# Design review of an antibody Fv against an AbiEii/AbiGii family protein

The target was a nucleotidyl transferase AbiEii/AbiGii toxin family protein from Myxococcota, possibly a single domain of it.

Target sequence: MLDSTPTSGATPRSRSASRPPGRWRRWCGRWRTPMDLPSDLIDLLAEFADEKVEYLLVGGLALALHGLPRFTKDADLWIRDEPENLGRATRALEAFGAPRTTVESLRSAAGLDVVWMGNPPARIDMMKAIPGGDFAQAWATREVVDVGEVAVCLVGRRELIRLKRASGRPQDLIDADRLERSSAD

Starting Fv, numbered sequentially along each chain: VH: EVQLVESGGGVVQPGGSLRLSCVASGFTFSSYAMNWVRQAPGKGLEWVAFVRHELGFKYYAESVRGRFTISRDDSKNTVFLQMDSLRPEDTAIYYCAKEVSLLERRRENKPDEHWGQGTLVTVSS VL: QSALTQPASVSGSPGQSITISCTGTSSDDGLLDKVSWYRQHPGEAPKAIIFDVSKRPSGISNRFSGSKFGNTASLTISGLQAEDEADYYCAARGVDQMMLFGGGTKVTVL

All structures and binding outcomes described here were predicted computationally rather than measured.

Round 1. VH Y59V, compared with the starting design, produced far looser predicted binding. In CDR-H2, the tyrosine had hydrogen-bonded to the backbone of target G97. Valine is short and has no hydroxyl, which may explain why the variant could not be placed reliably. The starting design remained the current lead.

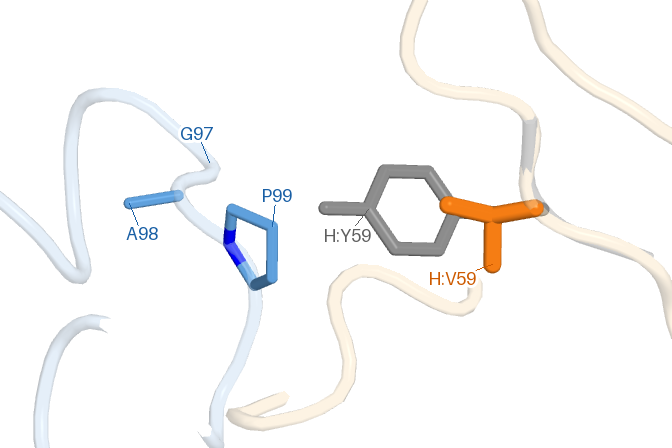
VH Y59V near target G97, A98 and P99, with the old side chain gray, the new one orange and target residues blue. These views use one predicted model apiece and draw its polar contacts as dashes; the discussion ignores those that don't recur across predictions.

Round 2. With VH R52M, E54S and G56S and VL D96K in place, the binder was predicted to fall far short of the current lead. VH R52 had formed salt bridges with target D40 and D43, and VL D96 with target R100. VH E54 had lain against target P38 to D40, while VH G56 grazed target N119. No dependable complex emerged; losing the charge pairs was a plausible cause, but no replacement was isolated.

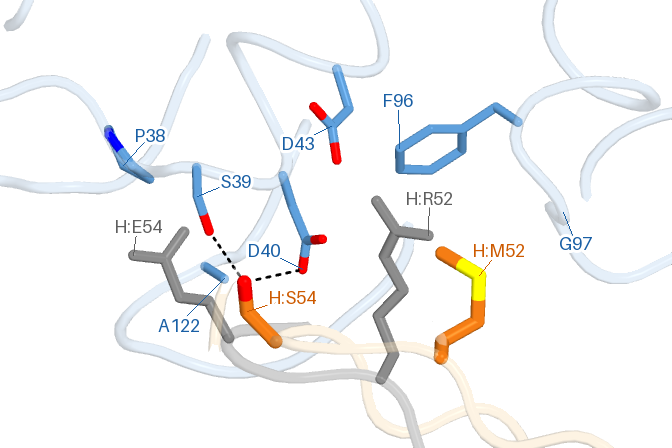
VH E54S and R52M beside target S39, D40, D43 and F96.

Round 3. VH L55N with L102R seemed to hurt modelled binding badly. VH L55 had nestled among target D40, F96, G118, A122 and I124, and VH L102, in CDR-H3, had rested on target helix residues A46 and E47. Polar side chains may have suited either site poorly, but the binding mode was too uncertain to tell.

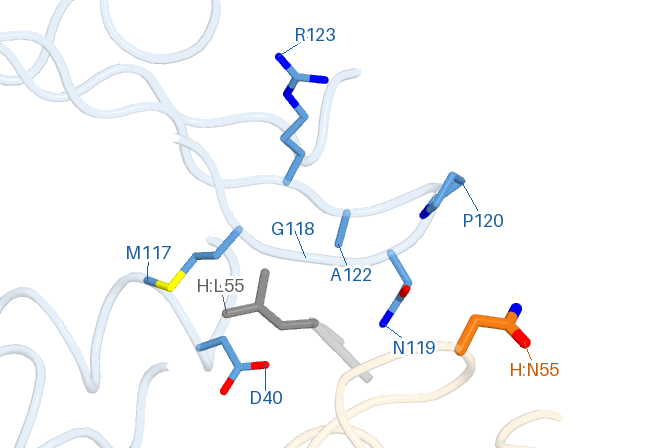
VH L55N overlaid on the earlier design's pose, near target D40, G118, N119 and A122.

Round 4. VH H53L with E54S gave predicted binding about equal to the current lead's and was not kept. The histidine's side-chain hydrogen bonds to target S39 and D40 gave way to leucine packing and a main-chain bond to D40. Serine kept backbone-mediated bonds there, giving up the glutamate's packing but also removing a negative charge near target D40. Gains and losses may have cancelled.

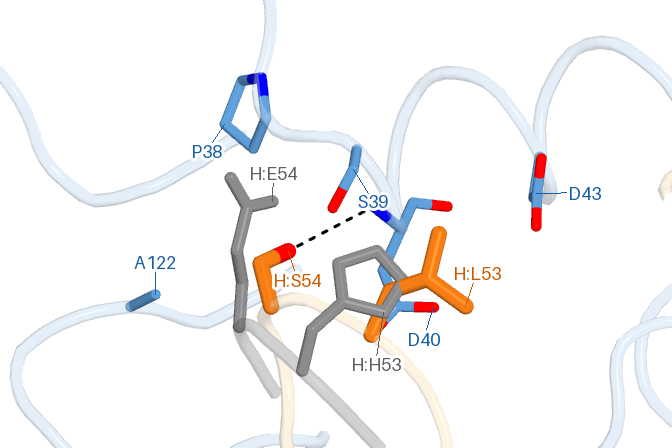
VH E54S and H53L beside target P38, S39 and D40.

Round 5. With VH F57Y in place, the binder roughly matched the current lead in the prediction. Either ring lay against target P99 and M117, and the new hydroxyl bonded to the backbone of target G118. That bond perhaps only repaid the cost of stripping water from the hydroxyl. Phenylalanine stayed.

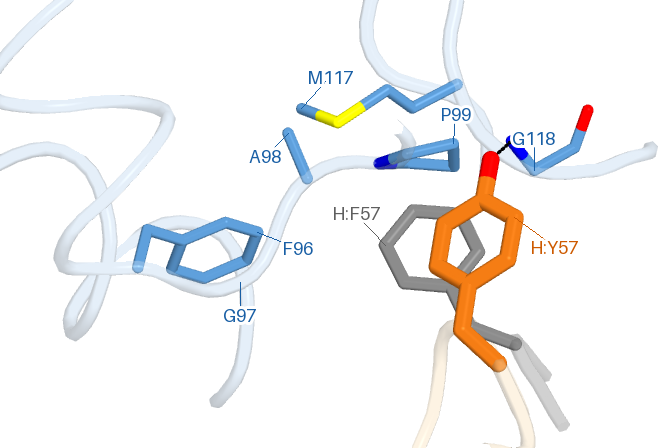
VH F57Y near target P99, M117 and G118.

Round 6. VH R52K, E54D, L102R and R106N together appeared very damaging to predicted binding. Besides altering residues that met target D40, D43, A46 and E47, they removed VH R106's salt bridge to target D50 and its bond to the target A46 backbone. No reliable arrangement was found. Lysine and aspartate preserved charge but not reach, which may have mattered, though the CDR-H3 changes could also have been responsible.

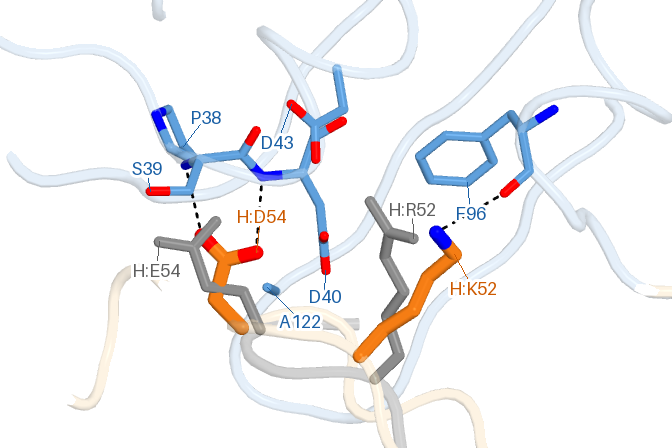
VH E54D and R52K beside target S39, D40, D43 and F96.

Round 7. VH F57P with R106F produced much weaker computed binding than the current lead. The pair removed the ring lying against target P99 and M117 and the charge paired with target D50. Proline might also have distorted CDR-H2, but without a trustworthy complex the cause stayed open.

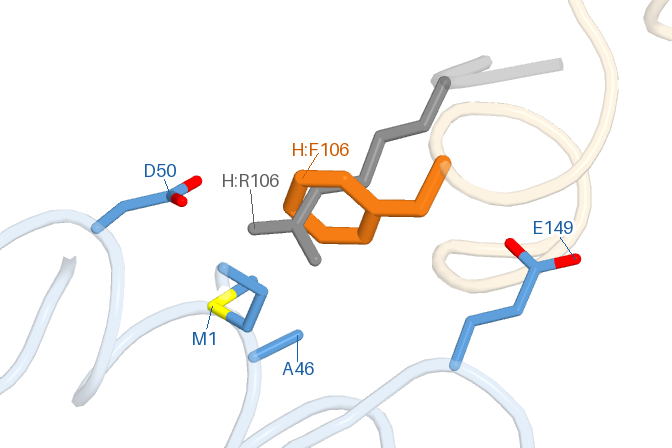
VH R106F overlaid on the earlier design's pose, near target A46, D50 and E149.

Round 8. Carrying VH Y59E, the binder was predicted to underperform the current lead by a wide margin. Glutamate lost the bond to the target G97 backbone and found no lasting partner. Like valine in round 1, it could not ordinarily donate a side-chain hydrogen bond, suggesting that this site needed tyrosine's reach and hydroxyl.

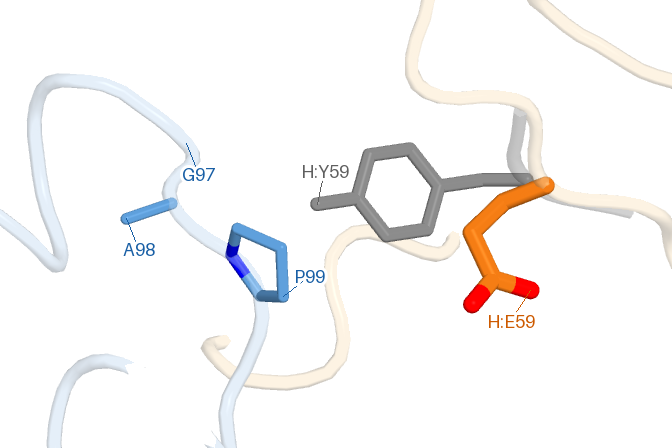
VH Y59E near target G97, A98 and P99.

Round 9. VH L55V seemed to weaken predicted binding severely. Valine still touched target D40 and G118 but no longer reached target F96, A122 or I124, and the main-chain bond to target N119 disappeared. Hydrophobic character alone was apparently insufficient: the pocket seemed to require leucine's extra length.

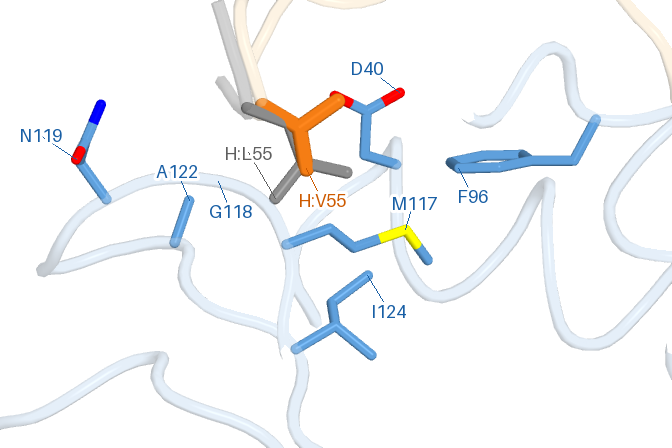
VH L55V among target D40, F96, G118, A122 and I124.

Round 10. VH R52Y with L55I, set against the current lead, gave far looser modelled binding. Tyrosine could not reproduce the salt bridges to target D40 and D43, and isoleucine, branched near the backbone like valine, may have fitted poorly beside target F96 and I124. Either could explain why no convincing complex formed.

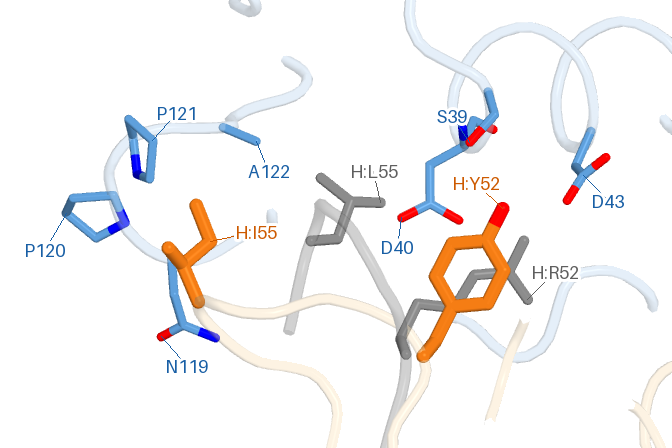
VH L55I and R52Y overlaid on the earlier design's pose, near target D40, D43, N119 and A122.

Round 11. With VH S30D, L55F and G56S and VL K34E, the binder trailed the current lead badly in predicted binding. VH S30, VH G56 and VL K34 had only brushed target S39, N119 and E47, respectively. Phenylalanine may have overfilled the leucine pocket, or the added acids may have been repelled by the acidic target helix; the placement was too doubtful to decide.

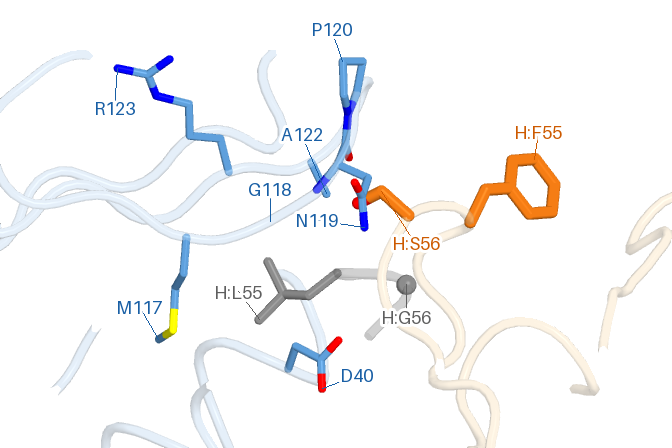
VH L55F and G56S overlaid on the earlier design's pose, near target D40, G118, N119 and A122.

Round 12. VH S31Y with F57H appeared to harm computed binding greatly. A bulky ring replaced a serine that had skimmed target S39, and a more polar ring replaced the phenylalanine against target P99 and M117. Crowding or poorer hydrophobic contact was possible, but the variant had no well-defined position. The starting design was still the current lead.

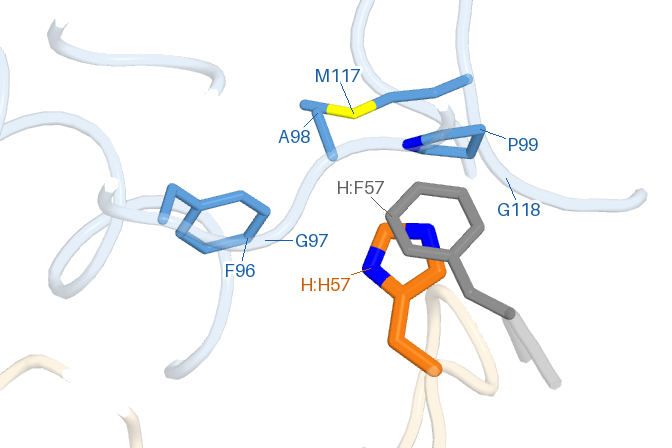
VH F57H near target P99, M117 and G118.

Round 13. VL D96E produced tighter predicted binding and became the current lead. In CDR-L3, the aspartate's salt bridge to target R100 gave way to a hydrogen bond with that residue's backbone and contact with target P99. Neighbouring VL Q97 gained a bond to the target A95 backbone. Since charge was unchanged, the extra methylene probably allowed a better fit along this stretch.

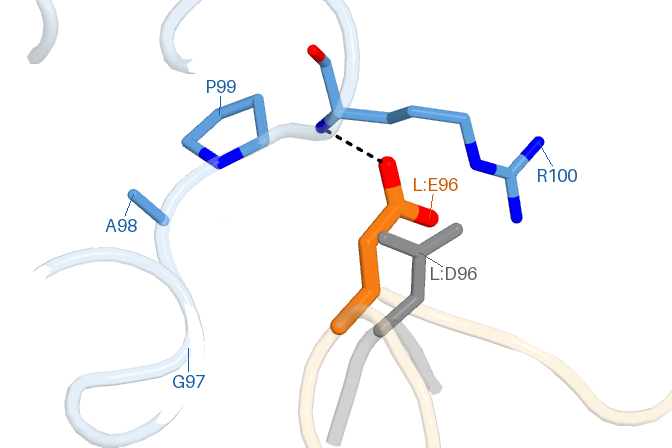
VL D96E beside target P99 and R100.

Round 14. With VH V100P and L102P added, the binder was predicted to outperform the current lead, and both were kept. VH P102 retained contact with target A46 and E47 and also met target D43, while VH position 100 had no stable target contact before or after. VH R105 gained a salt bridge to target E47, and the VH S31 backbone bonded to target S39, although VH F57 lost target M117 and VL Q97 lost bonds to target A95 and F96. The prolines may together have stiffened CDR-H3 in a shape suited to the helix.

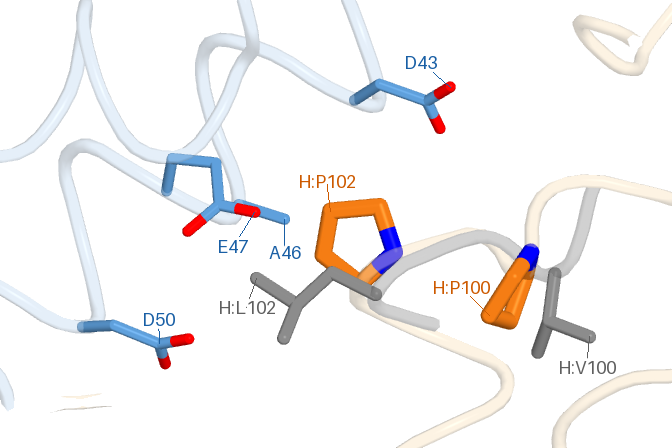
VH L102P and V100P with target D43, A46, E47 and D50.

Round 15. VH H53Q, F57L, S101T and R106N seemed to help predicted binding, and all were adopted. VH Q53 stayed engaged with target S39 and D40 and added a hydrogen bond to target D43. VH L57 kept the contact with target P99, and VH T101, like the serine, only grazed target D43. VH N106 hydrogen-bonded to target D50, giving up the salt bridge and the bond to target A46. Elsewhere, VH G56 bonded to target N119 and VL Q97 recovered its bonds, while VL K34 lost salt bridges to target E47 and D50. The reworked hydrogen bonding may explain the gain, but no single replacement could be credited.

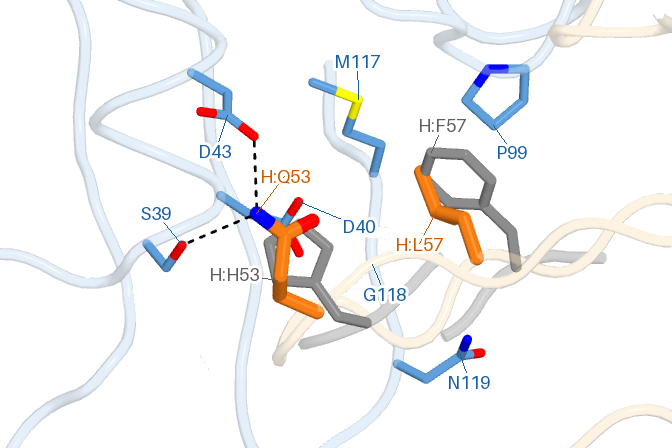
VH F57L and H53Q near target S39, D40, D43 and P99.

The best design came from round 15 and was predicted to bind far better than the start, with a confidently modelled interface. It combined VL D96E with VH H53Q, F57L, V100P, S101T, L102P and R106N.

Final Fv: VH: EVQLVESGGGVVQPGGSLRLSCVASGFTFSSYAMNWVRQAPGKGLEWVAFVRQELGLKYYAESVRGRFTISRDDSKNTVFLQMDSLRPEDTAIYYCAKEPTPLERNRENKPDEHWGQGTLVTVSS VL: QSALTQPASVSGSPGQSITISCTGTSSDDGLLDKVSWYRQHPGEAPKAIIFDVSKRPSGISNRFSGSKFGNTASLTISGLQAEDEADYYCAARGVEQMMLFGGGTKVTVL

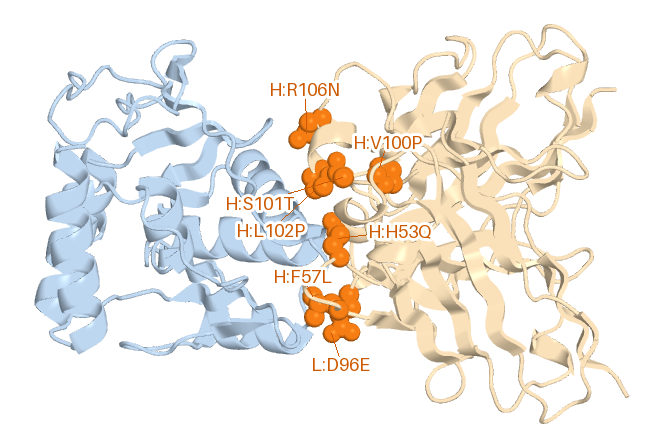
The final complex, with the target pale blue, the binder pale orange and side chains that differ from the start as orange spheres.

The predictions favored a binder anchored by CDR-H2. The clearest requirements were leucine at VH 55, reaching target F96, A122 and I124, and tyrosine at VH 59, bonding to the target G97 backbone. Arginine at VH 52, paired with target D40 and D43, also looked important, though it was never changed alone. VH 53 accommodated glutamine, and VH 57 accepted phenylalanine, tyrosine or leucine against target P99.

Around that core, the predictions favored glutamate at VL 96 and the proline pair at VH 100 and 102. The final model placed hydrophobic VH L103 against target A46 and V150, with basic or polar VH R105, N106 and R107 meeting target E47, D50 and E149, respectively. The predictions argued most directly against shortening VH L55 or replacing VH Y59 with a small or acidic residue. Arginine at VH 102, serine at VH 56 and proline or histidine at VH 57 also warranted caution, although they fared poorly only in combinations.